# Editing a nanobody against a bacterial DUF86 domain-containing protein

Target, a bacterial DUF86 domain-containing protein (possibly one domain of it): MVKHSLLTAKMMMAEEFIGRVREKLPASFATFETDRDLQDLVLFNLIQAIQTCVDIAAHIISDERMGAAGSMNEFFYRLQEKGVITVDLTQRLVKAVGFRNVCVHGYLDLDFNVAYQAAATGITDLEDFLAAVVRRYLS

Starting nanobody: QVQLVESGGGLVQPRGSLRLSCAASGFVRSIHKVSWYRQAPGKEREMVSTIRSITGITNYSDSVKGRFTISRDNAKNTVYLHMNSLKPEDTAVYYCNANGSASGPWGQGTQVTVSS

The predicted pose of the binder on its target:
Amino acid sequence: MVKHSLLTAKMMMAEEFIGRVREKLPASFATFETDRDLQDLVLFNLIQAIQTCVDIAAHIISDERMGAAGSMNEFFYRLQEKGVITVDLTQRLVKAVGFRNVCVHGYLDLDFNVAYQAAATGITDLEDFLAAVVRRYLS
Amino acid sequence: QVQLVESGGGLVQPRGSLRLSCAASGFVRSIHKVSWYRQAPGKEREMVSTIRSITGITNYSDSVKGRFTISRDNAKNTVYLHMNSLKPEDTAVYYCNANGSASGPWGQGTQVTVSS
């Protein structure tokens, strides 16, 4: 059984990180491309948002005993199998995990046009995840 | 840039009700939470209630739990504070704030006065 207080705390953390991405992401890539402080601010919050969504998924899997998972992607596939998230949303979240891994392992070599697009479109995927969790577990 | 405008304050008798409005304009997509604060004369500003945009999770201070309800209308970019069972100690200027930032944006405030 999923404990509401711990899940609620993680949900609030995820929403805070997503909100900072929305607040700080500039309207154009040109502004993002030339401002190292904005790059770091946006990407730190995006990486943290993705990680917190993974932590939420892992928490749900553990509390509901949905089986063992060996990778971040497996947490989302298990939620899909149990009907918490759709196939389409799962695929979008798996892509988000892939981007987070690229950032962690190669930040200095990061393609900042790709990073800008990930921030600009990817936060909607994370918002959809939080909405699905709210609908299933906190409504 | 985001602007917030509060309205709906006034004079009300004890046990009465009021609805405050916080209307947001400008770059409203940057708002992920809206909070109501209040400040009585000679007191520090205190948090009253918060509502989050995506999850809808709400929080209330102990002094208003069970009497106040925060809600939102996304179509109007407006957050409401429904105040019931009002007491003289609820007398204050009520402010709304976006994203929990002390530097703003804040609204101008709306006066609520509960008289005996």
């Amino acid at each position: 059984m999923v404990k509401h207080s711990l899940l609620t705390a993680k949900m609030m953390m995820a929403e805070e990180f997503i909100g900072r991405v929305r607040e700080k992401l500039p309207a154009s890539f040109a502004t993002f491309e030339t401002d190292r402080d904005l790059q770091d601010l946006v990407l730190f919050n995006l990486i943290q948002a993705i990680q917190t969504c993974v932590d939420i998924a892992a928490h749900i899997i553990s509390d509901e005993r949905m089986g063992a998972a060996g990778s971040m992607n497996e947490f989302f596939y298990r939620l899909q199998e149990k009907g918490v998230i759709t196939v389409d949303l799962t695929q979008r979240l798996v892509k988000a995990v892939g981007f987070r891994n690229v950032c962690v392992h190669g930040y200095l070599d990061l393609d900042f046009n790709v990073a800008y697009q990930a921030a600009a479109t990817g936060i909607t995927d994370l918002e959809d995840f939080l909405a699905a969790v709210v609908r299933r577990y906190l409504s | 840039q985001v602007q917030l405008v509060e309205s709906g304050g006034g004079l009300v008798q004890p046990r009465g009700s009021l609805r405050l409005s916080c209307a947001a304009s400008g770059f409203v997509r940057s708002i992920h939470k809206v909070s109501w604060y209040r400040q009585a004369p000679g007191k520090e500003r205190e948090m009253v209630s918060t509502i989050r945009s995506i999850t809808g999770i709400t929080n209330y201070s102990d002094s208003v739990k069970g009497r106040f309800t925060i809600s939102r209308d996304n179509a109007k970019n407006t957050v409401y504070l429904h105040m019931n069972s009002l007491k003289p100690e609820d007398t204050a200027v009520y402010y709304c704030n976006a994203n929990g930032s002390a530097s703003g944006p804040w609204g101008q405030g709306t006066q609520v006065t509960v008289s005996s």

The site is helical. It combines a largely nonpolar patch (target Thr8, Met11, Met12, Leu130, Val134 and Leu138) with charged target residues, including Glu15, Glu16, Arg22, Glu23 and Glu127. The nanobody approaches through its CDR1 and CDR2 loops, and numbering is sequential rather than by an antibody scheme. All structures here are modeled, so read every effect on binding as a prediction, not a measurement.

Each design edits the parent sequence, meaning the best one so far.

## Isoleucine 54 to glutamate, threonine 55 to leucine, isoleucine 57 to valine

These CDR2 edits are predicted to be very harmful. In the parent, binder Ile54 lies against target Glu15, Glu127 and Leu130, Thr55 hydrogen-bonds to Glu15, and Ile57 covers target Thr8 and Met12. The variant has no reliable placement. Adding an acid between glutamates and removing the threonine hydroxyl are both plausible causes.

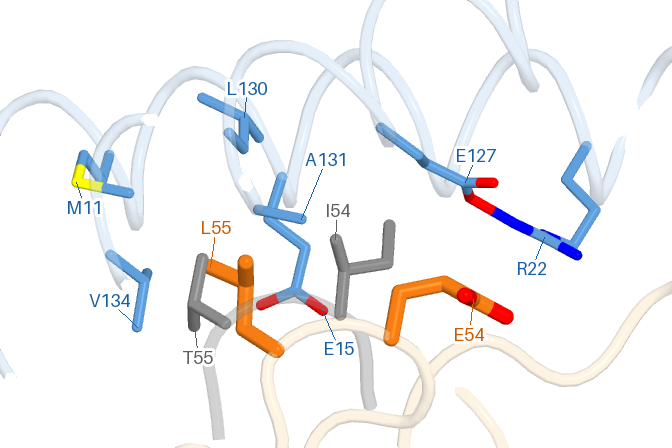
Binder threonine 55 to leucine and isoleucine 54 to glutamate near target Glu15, Glu127 and Leu130, with old side chains gray, new ones orange and target residues blue. In every panel, a dashed line is a polar contact in that particular model; the text counts only contacts that most of the models share.

## Serine 30 to aspartate, arginine 52 to serine

This pair is computed to be strongly unfavorable. Binder Ser30, in CDR1, only grazes target Arg22, while Arg52, in CDR2, rests against target Met12 and Glu15. The model cannot settle on a complex afterward. Serine may be too short to fill the arginine's space, and aspartate brings negative charge toward an acidic surface.

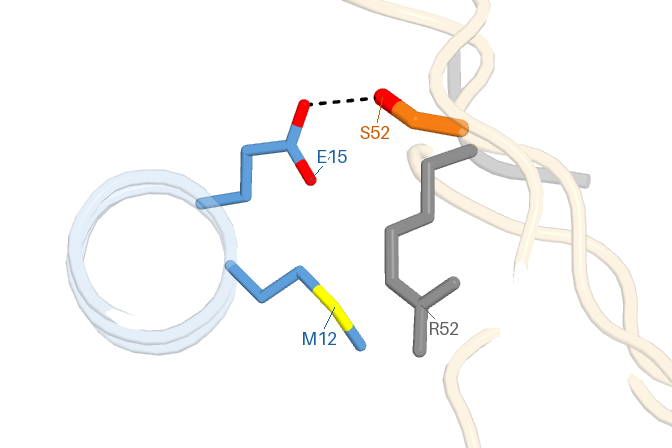
Binder arginine 52 to serine, with target Met12 and Glu15.

## Arginine 29 to lysine, histidine 32 to tyrosine, lysine 33 to arginine

The prediction for this CDR1 trio is harmless, with no real gain, so the parent stays. Binder Lys29 merely brushes target Arg22, easing a close approach of like charges, and Arg33 keeps the salt bridge to target Glu16. Binder Tyr32 still covers target Glu16 and Gly19 but lacks the histidine's hydrogen bond. Small gains and losses may cancel.

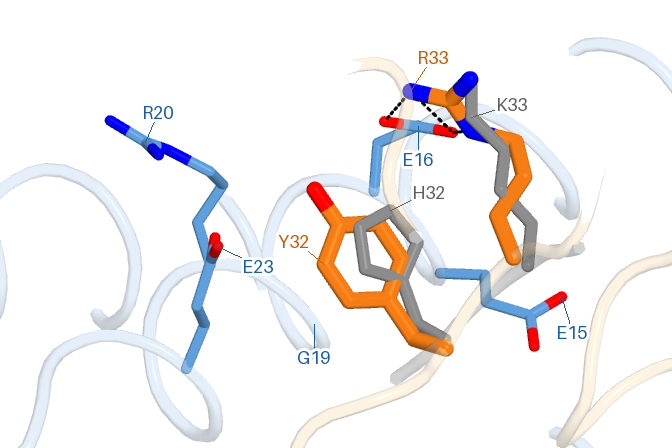
Binder histidine 32 to tyrosine and lysine 33 to arginine, near target Glu16 and Gly19.

## Arginine 52 to serine, isoleucine 54 to valine, isoleucine 57 to valine

Together these are computed to be highly unfavorable. Each shortens a CDR2 side chain that touches the target, around Met12, Glu15 or Leu130, and no dependable binding mode remains. The combined loss of bulk may be responsible. Both designs with binder Ser52 fare badly, though neither tests it alone.

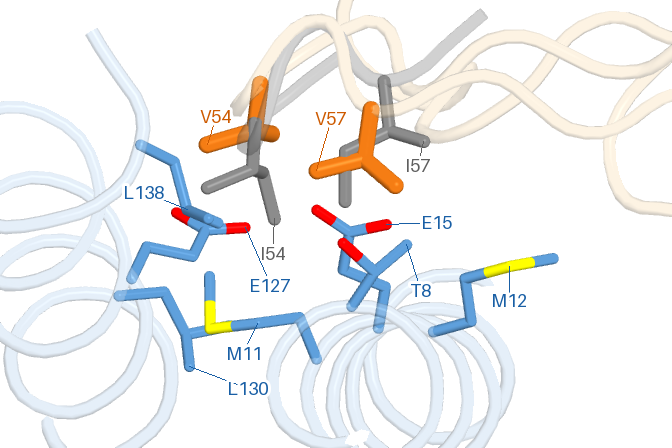
Binder isoleucine 57 to valine and isoleucine 54 to valine, near target Met12, Glu15 and Leu130.

## Arginine 29 to asparagine, arginine 52 to leucine

The result is predicted to be harmful. Binder Asn29 removes the like-charge pairing with target Arg22, and Leu52 keeps contact with target Met12 and Glu15, while binder Ile54 slips off target Leu130. These contacts do not clearly explain the drop. Losing positive charge near so many glutamates may contribute.

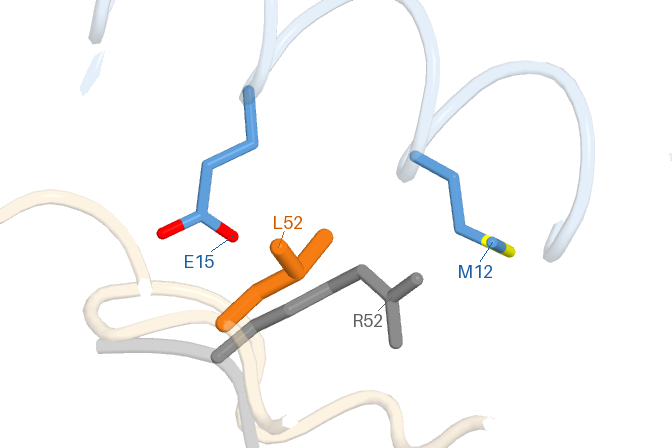
Binder arginine 52 to leucine, beside target Met12 and Glu15.

## Histidine 32 to tyrosine, isoleucine 54 to valine

This combination is computed to be favorable, and it becomes the parent sequence. Here binder Tyr32 keeps the hydrogen bond to target Glu16 and extends its contact from Glu16 and Gly19 to Arg20. Glycine leaves an open spot on a helix, which suits a flat ring. Binder Val54 gives up target Leu130 but retains Glu127 and the backbone hydrogen bond to Glu15. Each edit has appeared in a design without a gain, so neither can take sole credit.

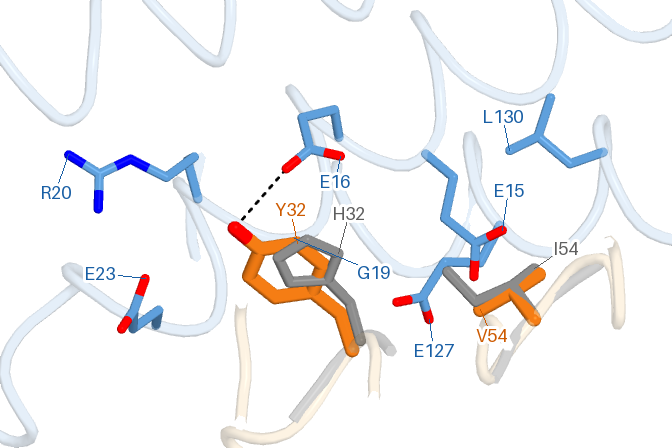
Binder histidine 32 to tyrosine and isoleucine 54 to valine, with target Glu15, Glu16, Gly19, Arg20 and Glu127.

## Serine 30 to threonine, serine 53 to threonine, isoleucine 57 to phenylalanine

These edits are predicted to be harmful. Binder Thr30 stays peripheral, Phe57 adds contact with target Met11 and Leu138, and binder Arg52 gains a salt bridge to target Glu16. However, binder position 53 loses its backbone hydrogen bond to target Glu15. The branched threonine or the larger ring may shift CDR2, costing more than the added contacts return.

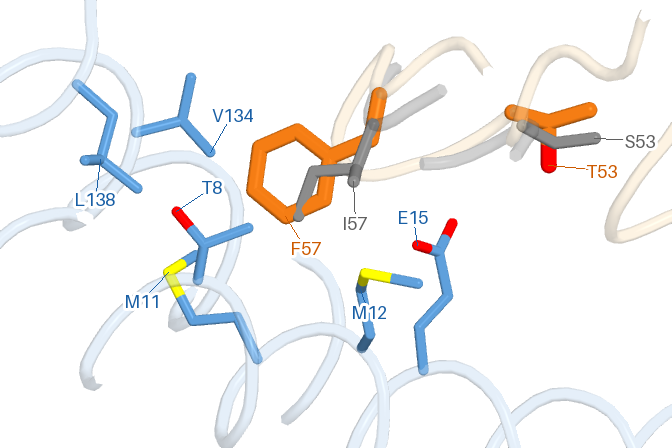
Binder isoleucine 57 to phenylalanine and serine 53 to threonine, near target Met11, Glu15 and Leu138.

## Serine 30 to threonine, arginine 52 to tyrosine

Predicted to be helpful, both edits are carried forward. Binder Thr30 now rests against target Glu23, which serine only skimmed. Binder Tyr52 keeps the arginine's contacts with target Met12 and Glu15 and also reaches Glu16, with a hydrogen bond. A ring tipped with a hydroxyl seems well suited to this boundary between nonpolar and acidic surface. Binder Lys33 also settles against target Glu16, while Thr55 loses packing with Glu15 but keeps its hydrogen bonds.

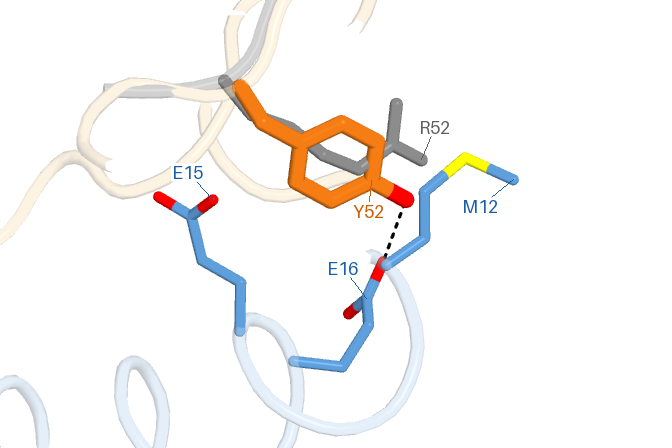
Binder arginine 52 to tyrosine, with target Met12, Glu15 and Glu16.

## Tyrosine 52 to phenylalanine, isoleucine 57 to threonine

This design is computed to be strongly unfavorable. Binder Phe52 still touches target Met12 and Glu15 but, lacking the hydroxyl, loses its hold on Glu16. Binder Thr57 meets target Thr8 and Met12 with a smaller, more polar side chain, and binder Thr30 leaves target Glu23. The missing hydroxyl is a reasonable suspect, though the edit at 57 may matter as much.

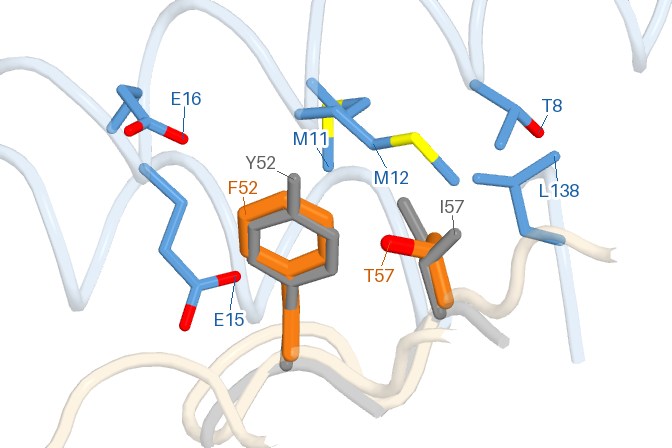
Binder tyrosine 52 to phenylalanine and isoleucine 57 to threonine, near target Thr8, Met12 and Glu16.

## Valine 34 to isoleucine, serine 53 to arginine, threonine 58 to alanine

The set is computed to be favorable and forms the new parent sequence. Binder Arg53 preserves the backbone hydrogen bond to target Glu15 and adds a salt bridge to Glu127, despite coming close to the positive target Arg22. Binder positions 34 and 58 make no lasting target contact before or after. The salt bridge is the visible explanation, but indirect effects on loop shape are possible.

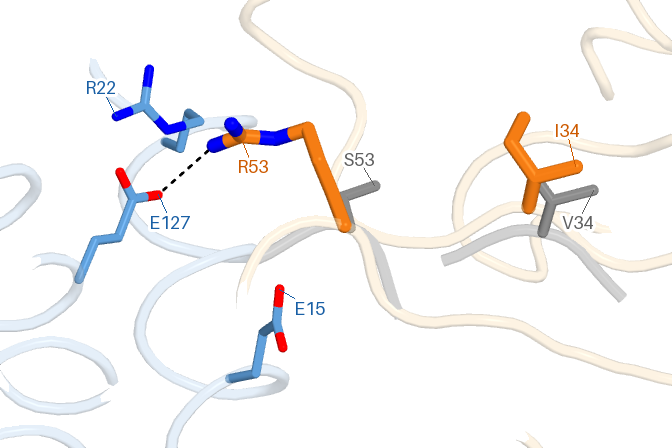
Binder serine 53 to arginine and valine 34 to isoleucine, with target Glu15, Arg22 and Glu127.

## Tyrosine 52 to glutamate, threonine 55 to arginine

The predicted effect is very harmful. In the parent, binder Tyr52 hydrogen-bonds to target Glu16, and Thr55 bonds to Glu15 while nestling against target Met11, Leu130 and Val134. The variant cannot be placed with confidence. Glutamate probably repels the target's acids, and arginine looks too large and charged for the threonine's niche.

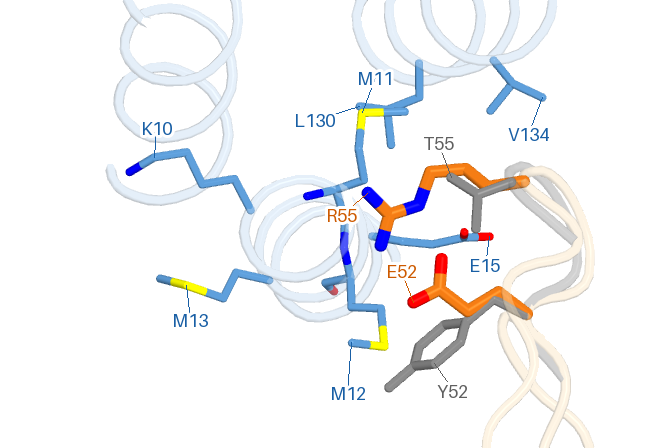
Binder threonine 55 to arginine and tyrosine 52 to glutamate, laid onto the parent's pose near target Met11, Glu15 and Val134.

## Tyrosine 32 to isoleucine, threonine 55 to glycine

These edits are computed to be highly unfavorable. Binder Ile32 cannot supply the tyrosine's hydrogen bond to target Glu16, and Gly55 has no side chain to offer target Glu15 or the nonpolar patch. The model finds no convincing complex, perhaps because both loops lose an anchor.

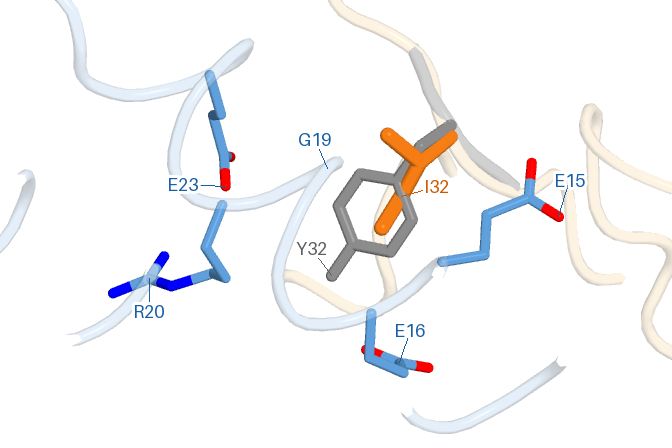
Binder tyrosine 32 to isoleucine, laid onto the parent's pose beside target Glu16 and Gly19.

## Tyrosine 52 to histidine, isoleucine 57 to asparagine

The pair is predicted to be severely harmful. Binder Tyr52 spans target Met12 to Glu16 in the parent, and Ile57 covers target Thr8, Met11 and Met12. The variant's position is uncertain. Histidine may fall short of Glu16, while polar asparagine is a poor partner for methionines.

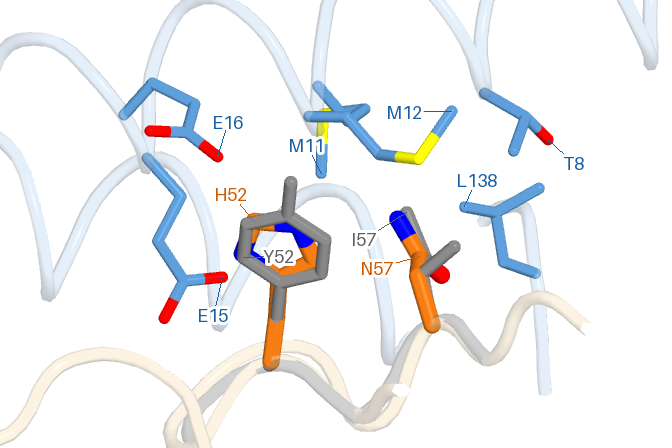
Binder tyrosine 52 to histidine and isoleucine 57 to asparagine, laid onto the parent's pose near target Met11, Met12 and Glu16.

## Asparagine 59 to threonine, asparagine 99 to arginine

This design is computed to be unfavorable. Binder Thr59, in CDR2, turns a glancing contact with target Met12 into a firmer one. In CDR3, binder Asn99 lightly touches target Glu23, but Arg99 finds no stable partner. The contacts leave the decline unexplained.

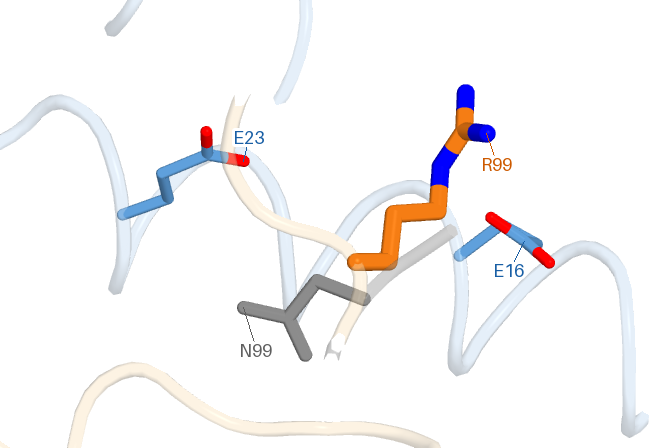
Binder asparagine 99 to arginine, with target Glu16 and Glu23.

## Arginine 53 to lysine, isoleucine 57 to arginine

Here the prediction is harmful. Binder Lys53 keeps the backbone bond to target Glu15 and avoids Arg22, but loses the Glu127 salt bridge, possibly through shorter reach. Binder Arg57 trades target Met11 for Leu138 and puts a charge on a largely nonpolar patch.

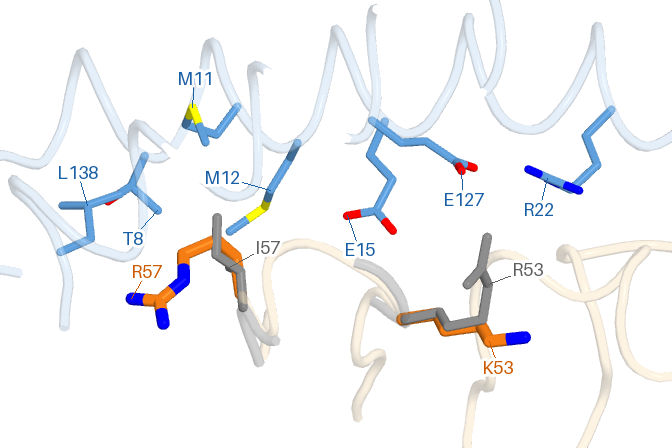
Binder isoleucine 57 to arginine and arginine 53 to lysine, near target Met11, Glu127 and Leu138.

## Tyrosine 32 to aspartate, tyrosine 52 to methionine

Replacing both tyrosines is computed to be strongly unfavorable. Binder Asp32 forms a salt bridge with target Arg22 but abandons Glu16 and Gly19. Binder Met52 retains target Met12 and Glu15 without reaching Glu16. The new charge pair apparently cannot replace the rings and their hydrogen bonds.

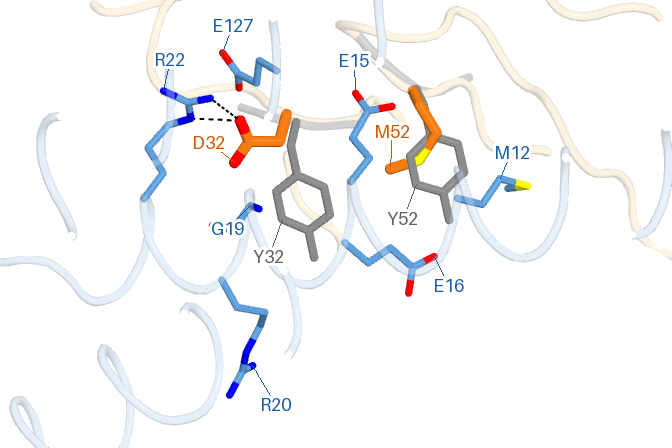
Binder tyrosine 32 to aspartate and tyrosine 52 to methionine, with target Met12, Glu16, Gly19 and Arg22.

## Tyrosine 52 to arginine, valine 54 to isoleucine

These reversions are predicted to be harmful. Binder Ile54 makes the same contacts as valine, whereas Arg52 loses the tyrosine's interactions with target Glu16. Binder Thr55 regains packing against target Glu15, but Lys33 sits less closely against Glu16, and Arg53 parts from both target Arg22 and Glu127. The effects seem to spread to neighboring residues.

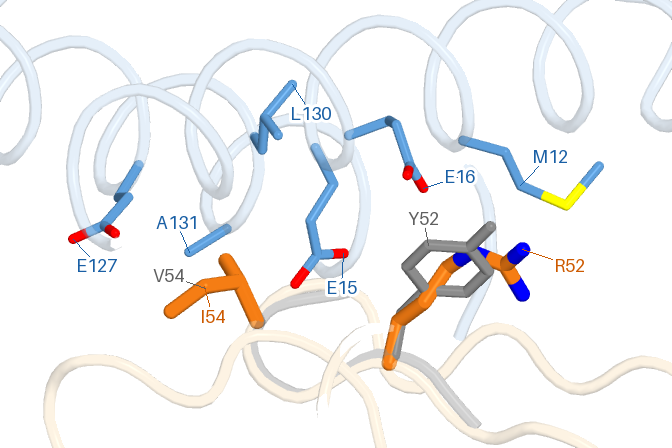
Binder valine 54 to isoleucine and tyrosine 52 to arginine, near target Glu15, Glu16 and Glu127.

## Tyrosine 32 to lysine, lysine 33 to arginine, valine 54 to lysine

The trio is computed to be very unfavorable. It replaces the binder's ring over target Gly19 and its compact valine against target Glu15 and Glu127 with flexible, charged chains, and no trustworthy complex emerges. Binder Arg33 kept the Glu16 salt bridge in an earlier design, so the new lysines are likelier causes. Positive charge alone appears insufficient.

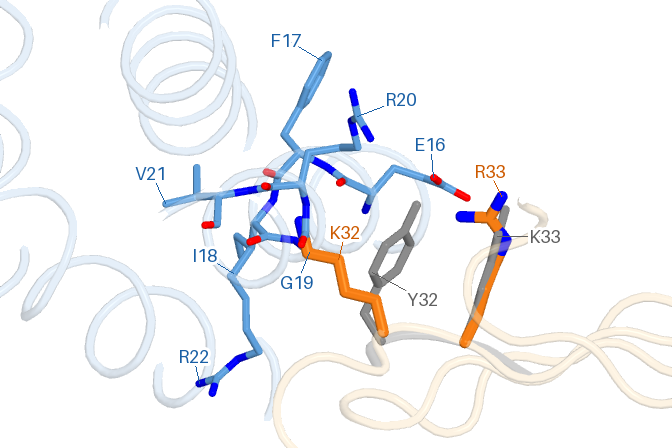
Binder tyrosine 32 to lysine and lysine 33 to arginine, laid onto the parent's pose near target Glu16, Gly19 and Arg20.

## The resulting design

The best design carries Thr30, Tyr32, Ile34, Tyr52, Arg53, Val54 and Ala58. Its edits are computed to be strongly favorable relative to the start, and its interface is modeled with confidence.

Final nanobody: QVQLVESGGGLVQPRGSLRLSCAASGFVRTIYKISWYRQAPGKEREMVSTIYRVTGIANYSDSVKGRFTISRDNAKNTVYLHMNSLKPEDTAVYYCNANGSASGPWGQGTQVTVSS

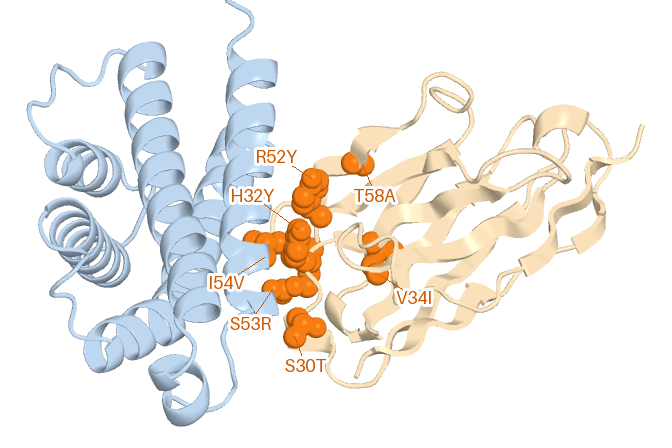
The whole final complex, with the target pale blue, the binder pale orange and side chains that differ from the start as orange spheres.

## What this target wants from a binder

The predictions favor a binder organized around target Glu15 and Glu16. Glu15 takes backbone hydrogen bonds from binder positions 53 to 55, plus the Thr55 hydroxyl. Glu16 pairs with tyrosines at binder positions 32 and 52 and a positive side chain at 33.

Around that center, they favor arginine at binder position 53 for target Glu127, compact valine at 54, and threonine at 30 beside target Glu23. Binder Thr55 and Ile57 cover the nonpolar patch, and every design replacing either fares worse, though always with other edits present.

The predictions argue against acids at binder positions 30, 32, 52 and 54, against giving up either tyrosine, and against long charged side chains at 54, 55 or 57. Extra contacts appear to be a poor trade when they cost the hydrogen bonds to target Glu15 and Glu16.